# Substitutions in a nanobody against RNA polymerase subunit omega

The starting design was a nanobody modelled against DNA-directed RNA polymerase subunit omega, with CDR1 and CDR2 on a target helix and CDR3 reaching from that helix to a loop.

Target sequence: MLEPSIDLLQTKINSKYTLVTLSAKRARQISETKKVLVDNPKSHKYVGMALEEVYAEKLYLEEELSI

Starting nanobody: QVQLVESGGGSVQAGGSLRLSCAASGYTDGIVLTAWFRQAPGKGDERVAVIDSVFGYPNYADSVKGRFTISQDNAKNTVYLQMNSLKPEDTALYYCASLVLYDDGRLKWNWGQGTQVTVSS

A model of the two together, with the target as the first chain:
């Protein structure tokens, strides 16, 4: 892949708010599940942990098939 | 899993209005954003409007700005597309899609089956 998954997502959706929305949604998931997808997160806050996950490319678009 | 069901399509005279609904069920807590797309005969798919699930920020195609409004009612897990000042060129199959984030990091598009809108002159 020539670019990060989040950049590809924004290209396909053309939404300037996608990163902010994704991080907020993921932070809420982390607060409920206590499951963080990066080892030894450096942030003490859930939104920071979500951003670490984005930077580490732990959130990824599943391959799409034409329907 | 997320299931999406569209409704509200039909036939209307030019200048009229219709309101489409996209009702979500299943794992709706994971929905990041919902978009309306349309496919007209002989044309490719066009993204019409997008709304994010958290902040409700809308985005519109230039072809529909000022005429269409996307909105959501999170208590009902439903996204709406209010279509005003309809033109014959708005005739298309309209379908919604939601981008869903699962707790293992997967992002996946989930698609509805569509609802037909026909605008006659």
């Amino acid at each position: 892949m020539l670019e990060p998954s989040i950049d590809l997502l924004q290209t396909k959706i053309n939404s300037k708010y996608t990163l902010v929305t994704l991080s907020a949604k993921r932070a809420r998931q982390i607060s409920e599940t206590k499951k963080v997808l990066v080892d030894n997160p450096k942030s003490h806050k859930y939104v920071g942990m979500a951003l670490e996950e984005v930077y580490a490319e732990k959130l990824y678009l599943e391959e799409e098939l034409s329907i | 899993q997320v299931q999406l069901v569209e409704s509200g399509g039909g036939s209307v005279q030019a200048g009229g209005s219709l309101r489409l609904s996209c009702a979500a069920s299943g794992y709706t807590d994971g929905i990041v954003l919902t978009a309306w797309f349309r496919q007209a005969p002989g044309k490719g798919d066009e993204r019409v409007a997008v709304i994010d699930s958290v902040f409700g920020y809308p985005n519109y195609a230039d072809s529909v700005k000022g005429r269409f409004t996307i909105s959501q009612d999170n208590a009902k897990n439903t996204v709406y597309l209010q279509m005003n000042s309809l033109k014959p060129e708005d005739t298309a199959l309209y379908y919604c899609a939601s981008l869903v984030l699962y707790d293992d990091g997967r992002l996946k598009w989930n698609w509805g089956q569509g609802t037909q809108v026909t605008v006659s002159s």

Binder Val32, Val54, Phe55 and Leu101 lay against the helix, while the backbone of binder Gly105 and Leu107 paired with that of target Tyr60 and Glu62. All structures were computed, and each binding outcome came from assessing a predicted interface rather than from measurement.

## L101H and G105I

In CDR3, Leu101 contacted target Leu22, Arg26 and Gln29, and Gly105 hydrogen-bonded to target Tyr60. The variant was far less likely to bind, by the model. It could not be placed reliably, so lost nonpolar packing and crowding of the backbone pairing were only possible explanations.

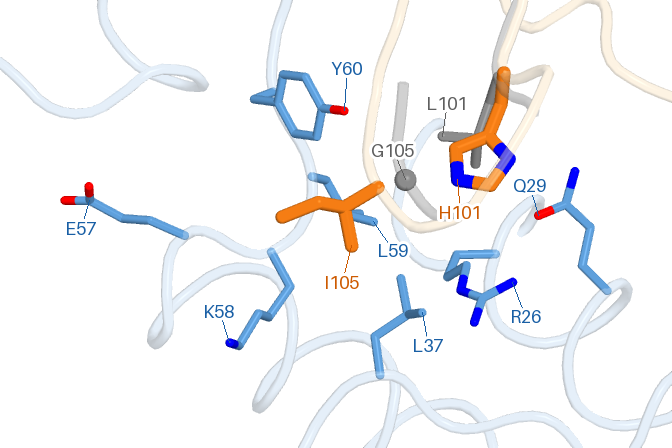
L101H and G105I are overlaid on the parent pose near target Arg26, Gln29 and Tyr60, with old side chains gray, new ones orange and target residues blue. Here and below, any dashes link polar atoms that lie close in one sampled model; the text counts only contacts that most of the models share.

## I51T and D103L

Ile51 in CDR2 had no consistent target contact, and Asp103 in CDR3 only grazed the surface around target Gln29 and Thr33. The substitutions were predicted to strengthen binding, and both entered the parent sequence. Thr51 stayed off the interface, while Leu103 settled against Gln29 and Thr33, whose side-chain carbons may suit a nonpolar neighbour.

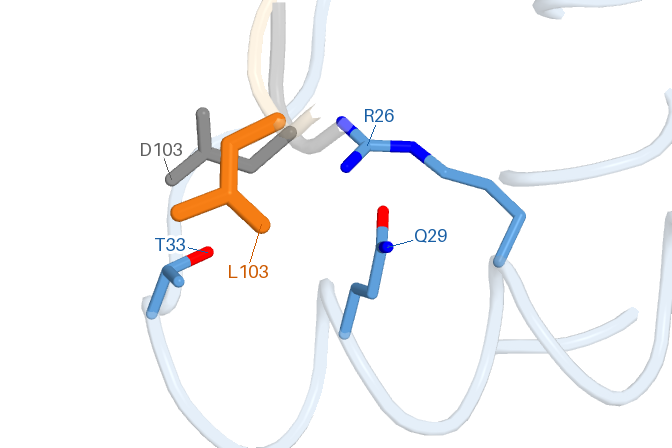
D103L is shown with target Arg26, Gln29 and Thr33.

## S53E and Y102R

Ser53 in CDR2 brushed target Thr21 and Lys25, and Tyr102 in CDR3 brushed target Gln29. Predicted binding weakened greatly. Glu53 remained peripheral, and Arg102 formed a salt bridge with target Glu62, while binder Leu103 left target Thr33. These contacts did not explain so large a decline.

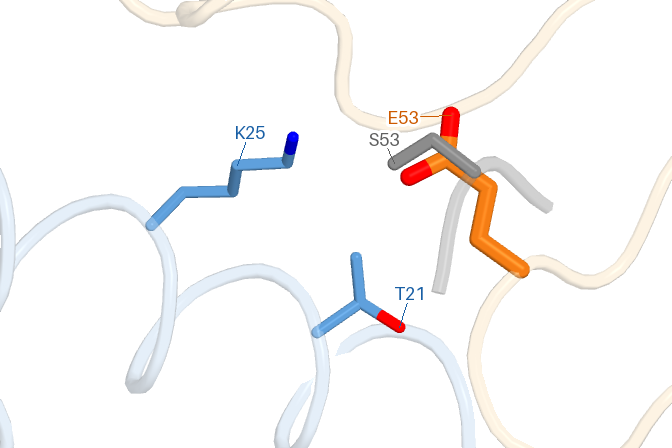
S53E is shown near target Thr21 and Lys25, with the parent overlaid on the new pose.

## L101A and Y102M

Binder Leu101 rested on the target helix, with Tyr102 marginal beside it. The model made this variant much less likely to bind. Ala101 kept the backbone hydrogen bond to target Gln29 but lost the side-chain packing, and Met102 added little. Alanine was probably too short to cover this surface.

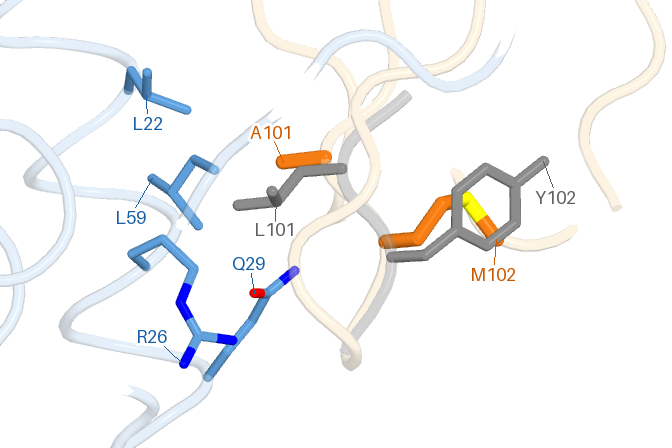
L101A and Y102M appear with target Leu22, Arg26, Gln29 and Leu59.

## L107V and K108R

In CDR3, Leu107 lay against target Leu22, Tyr60 and Leu61, while Lys108 skimmed target Leu61 to Glu63. This variant was more likely to bind, by the model, and became the parent sequence. Local contacts hardly changed, but binder Val32 gained target Lys25 and binder Asp52 gained target Tyr17, suggesting a subtle reseating.

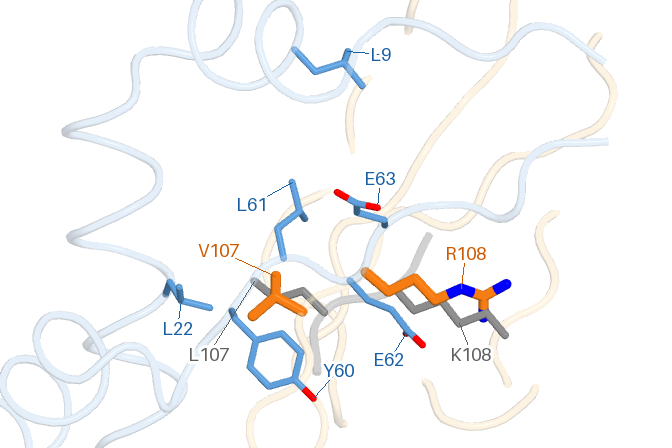
L107V and K108R appear with target Leu22 and Tyr60 to Glu63.

## F55G and V107L

Phe55 in CDR2 covered target Val20 and Thr21, and binder Val107 touched target Leu22, Tyr60 and Leu61. The pair was predicted to weaken binding sharply. Leu107 retained valine's partners, but Gly55 made no lasting contact, so losing the aromatic ring plausibly contributed.

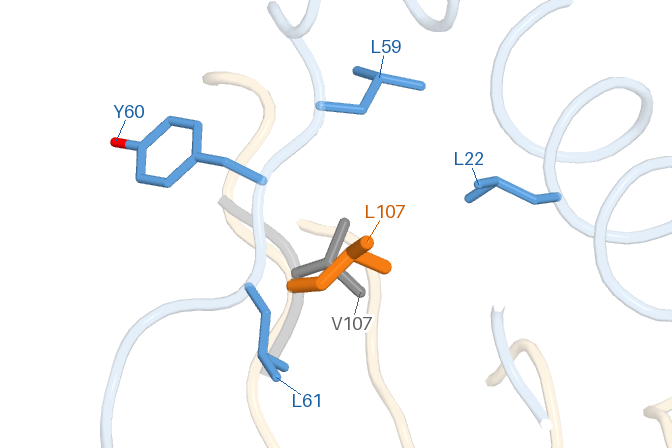
V107L is shown with target Leu22, Leu59, Tyr60 and Leu61.

## Y57F and R106I

Tyr57 in CDR2 had a backbone hydrogen bond with target Tyr17, and Arg106 in CDR3 lay on target Tyr60 and paired with Glu62. Binding became less likely, by the model. Phe57 lost its contact, and Ile106 kept the packing without the salt bridge. Either polar interaction may have mattered.

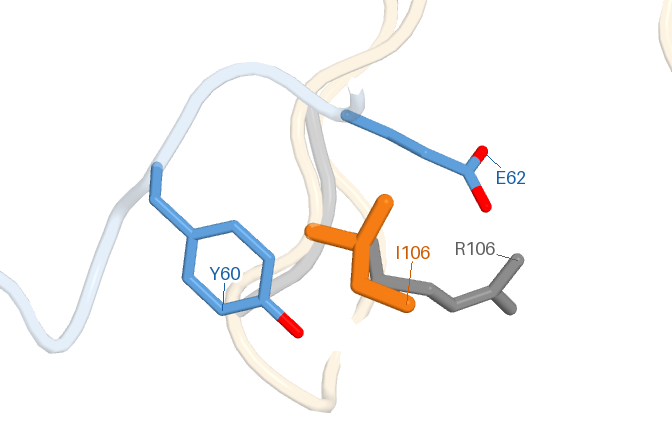
R106I is shown with target Tyr60 and Glu62.

## G30L and D104L

Gly30 in CDR1 scarcely reached target Lys25, and Asp104 in CDR3 grazed target Leu37 and Lys58. A large weakening of binding was predicted. Both leucines stayed marginal, while binder Val32 lost target Lys25 and binder Val107 lost target Leu22. The original residues may have supported the loop shapes.

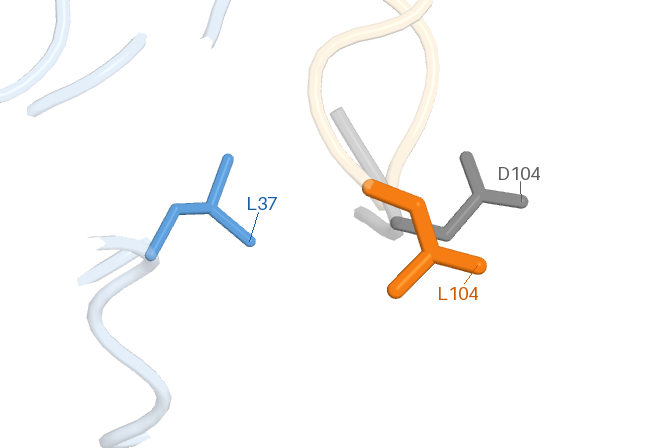
D104L is shown beside target Leu37.

## I31V and V32K

In CDR1, Ile31 lightly touched target Lys25, and Val32 nestled among target Thr21, Leu22 and Lys25. The variant was far less likely to bind, by the model, and had no dependable pose. A lysine would plausibly fit poorly in this partly nonpolar site beside another positive charge.

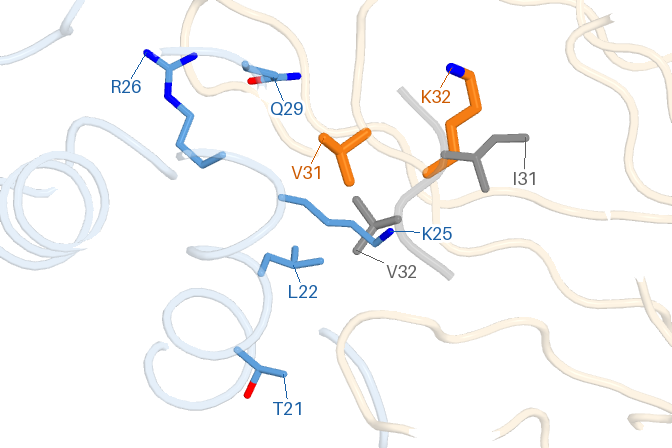
I31V and V32K appear with target Thr21, Leu22 and Lys25.

## V54D and V107S

Val54 in CDR2 contacted target Thr21, Ala24 and Lys25, and Val107 in CDR3 contacted target Leu22, Tyr60 and Leu61. These substitutions were predicted to strengthen binding greatly, and both joined the parent sequence. Asp54 formed salt bridges with target Lys25 and Arg28. Ser107 gave up packing but kept the backbone pairing and added a hydrogen bond to the Tyr60 backbone. Charge matching and the extra bond may both have helped, although neither was tested alone.

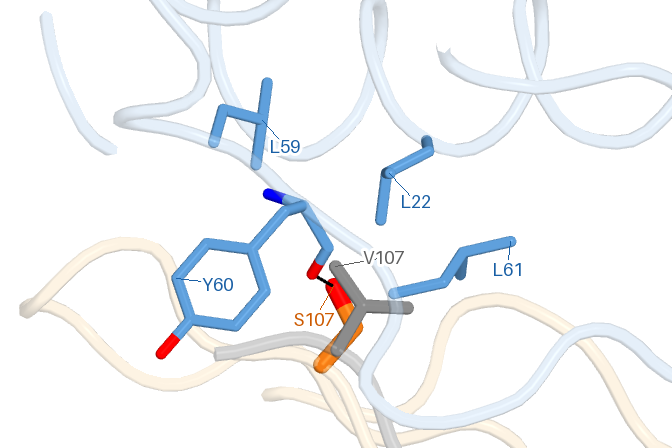
V107S is shown with target Leu22, Leu59, Tyr60 and Leu61.

## L33Q and S53T

Leu33 in CDR1 lay across target Tyr17, Thr18 and Thr21, and binder Ser53 now hydrogen-bonded to target Lys25. Predicted binding weakened. Gln33 made hydrogen bonds to both target threonines, but Thr53 lost the bond to Lys25. The new bonds may not have repaid that loss and the cost of stripping water from an amide.

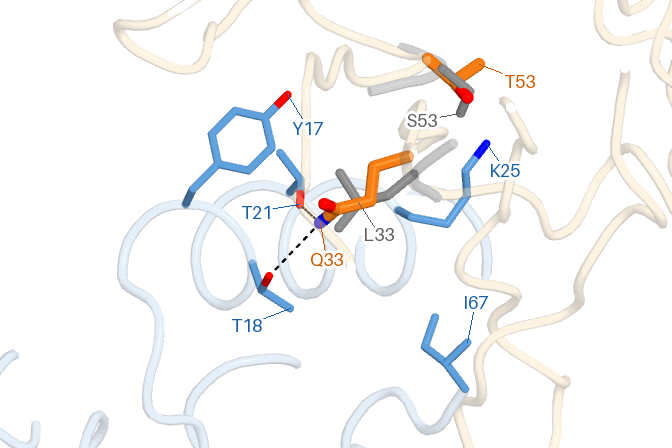
L33Q and S53T appear with target Tyr17, Thr18, Thr21 and Lys25.

## L99T and G105Y

In CDR3, Leu99 touched target Leu61, and Gly105 paired with the backbone of target Tyr60. By the model, binding was much less likely. No reliable placement emerged, leaving reduced nonpolar contact and added bulk as tentative causes.

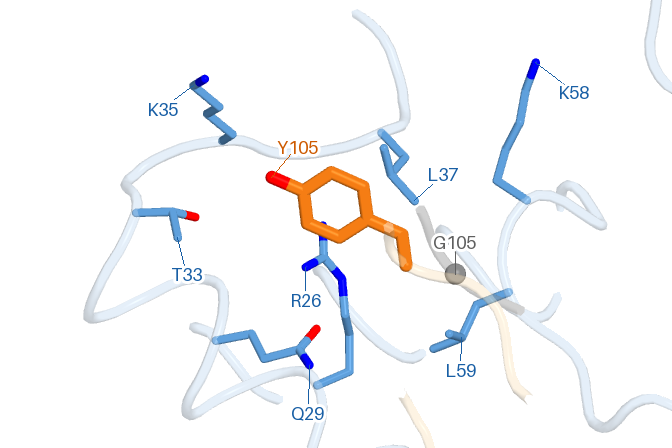
G105Y is shown with target Arg26, Leu37, Lys58 and Leu59.

## D52I and L101V

Asp52 in CDR2 contacted target Tyr17 and Thr21, while binder Leu101 spanned target Leu22, Lys25, Arg26, Gln29 and Leu59. The substitutions were predicted to weaken binding. Ile52 kept both neighbours without the backbone hydrogen bond to Tyr17, and Val101 packed against only Leu22 and Lys25, again suggesting that leucine's reach mattered.

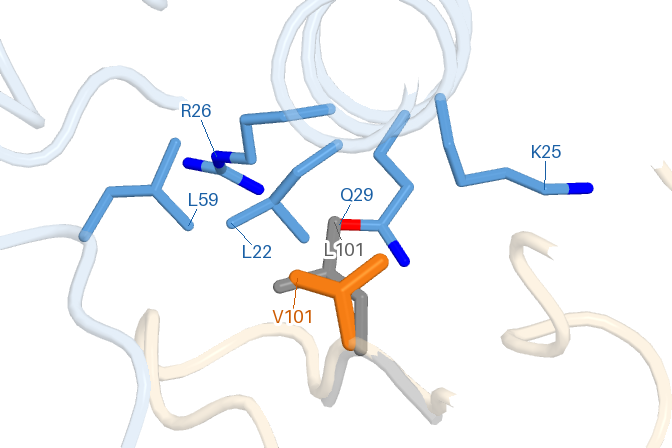
L101V is shown with target Leu22, Lys25, Arg26, Gln29 and Leu59.

## L103D and G105F

Binder Leu103 rested on target Gln29, and binder Gly105 bonded to target Tyr60. The variant was less likely to bind, by the model. Phe105 kept that bond and reached target Arg26, Leu37 and Leu59, but binder Asp103 and Leu101 both lost Gln29. A ring could thus be accommodated, perhaps at its neighbours' expense.

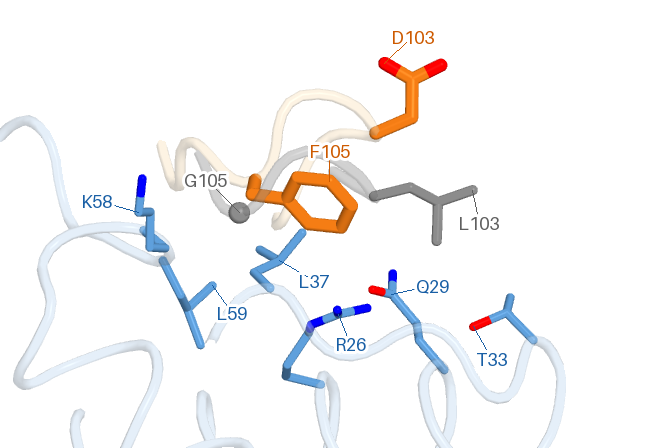
L103D and G105F appear with target Arg26, Gln29, Leu37 and Leu59.

## L103H and S107H

In CDR3, Leu103 touched target Gln29, and Ser107 hydrogen-bonded to target Tyr60 and Glu62. Much weaker binding was predicted. The histidines preserved these contacts and His107 added packing, but framework Phe37 and Arg47 lost target Leu65 and Ile67. Extra bulk may have disturbed the target's tail.

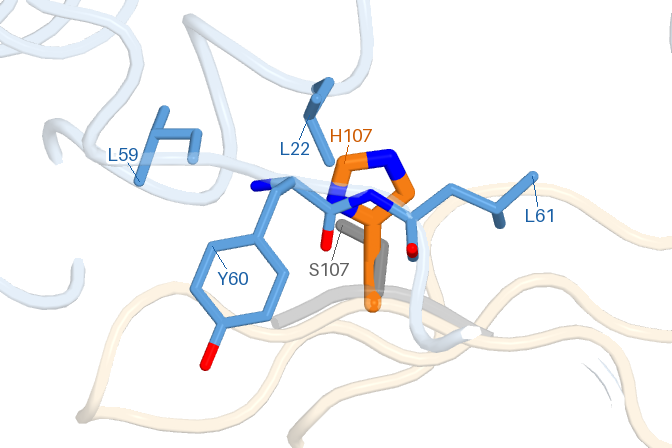
S107H is shown near target Leu22, Tyr60 and Leu61, with the parent overlaid on the new pose.

## L99H and L103W

Binder Leu99 and Leu103 met target Leu61 and Gln29, respectively. The model found this variant far less likely to bind and gave it no trustworthy pose. The rigid rings may have fitted poorly where leucines had sat.

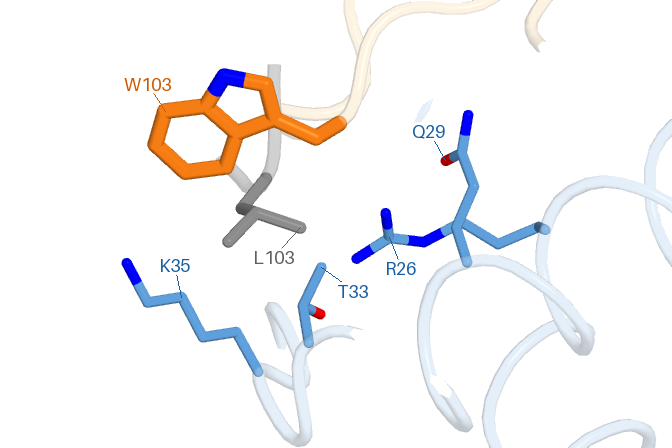
L103W is shown with target Arg26, Gln29, Thr33 and Lys35.

## L33H and N59L

Binder Leu33 covered target Tyr17, Thr18 and Thr21, and Asn59 in CDR2 just reached Tyr17. Predicted binding was essentially unchanged, and the parent sequence was retained. His33 packed against target Tyr17, Thr18 and Ile67 and hydrogen-bonded to Thr21, while binder Leu59 met Tyr17. The loss of binder Phe37's contact with target Leu65 may have offset these gains.

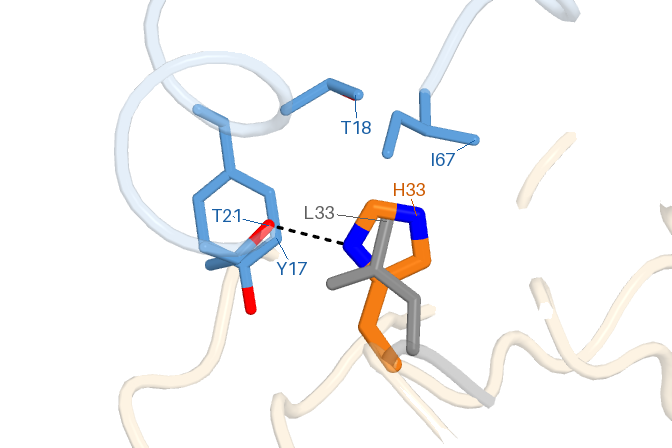
L33H is shown with target Tyr17, Thr18, Thr21 and Ile67.

## L33F and S107Y

Binder Leu33 sat on the helix around target Thr18, and binder Ser107 paired with target Tyr60 and Glu62. The substitutions were predicted to weaken binding greatly. Phe33 kept leucine's partners and Tyr107 packed broadly, but the pose shifted and framework contacts with target Leu65 and Ile67 were lost. As with His107, bulk may have unsettled the wider interface.

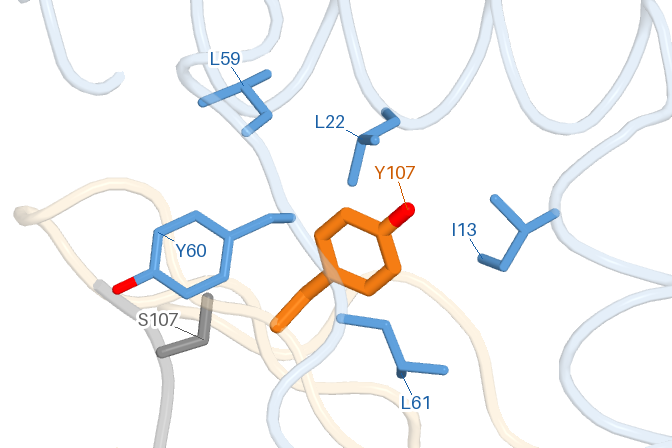
S107Y is shown with target Ile13, Leu22 and Leu59 to Leu61.

## The design with I51T, V54D, D103L, L107S and K108R

The best design was far more likely to bind than the starting nanobody, by the model, and its interface was predicted with confidence.

Final sequence: QVQLVESGGGSVQAGGSLRLSCAASGYTDGIVLTAWFRQAPGKGDERVAVTDSDFGYPNYADSVKGRFTISQDNAKNTVYLQMNSLKPEDTALYYCASLVLYLDGRSRWNWGQGTQVTVSS

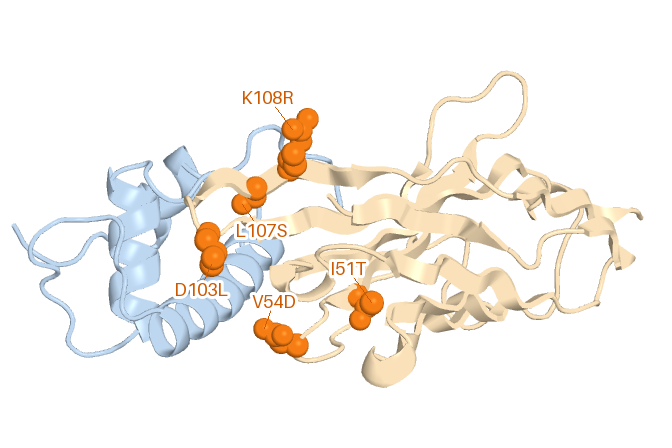
The final complex is shown with the target pale blue, the binder pale orange and the substituted side chains as orange spheres.

Because substitutions came in pairs, preferences at single positions remained inferences. Along the target helix, the predictions favored nonpolar binder residues at Val32, Phe55, Leu101 and Leu103, with acidic Asp54 facing target Lys25 and Arg28. Binder position 33 suited leucine and appeared to tolerate histidine. Along the target loop, they favored binder Leu99 against target Leu61, backbone pairing through a small Gly105 and Ser107, and arginines at 106 and 108 beside target Glu62.

The predictions argued against shortening binder Phe55 or Leu101, placing a positive charge at 32, making 99 polar, or adding bulk at 105 or 107. Extra local packing was generally not favored when it came with the loss of framework contacts to the target's tail.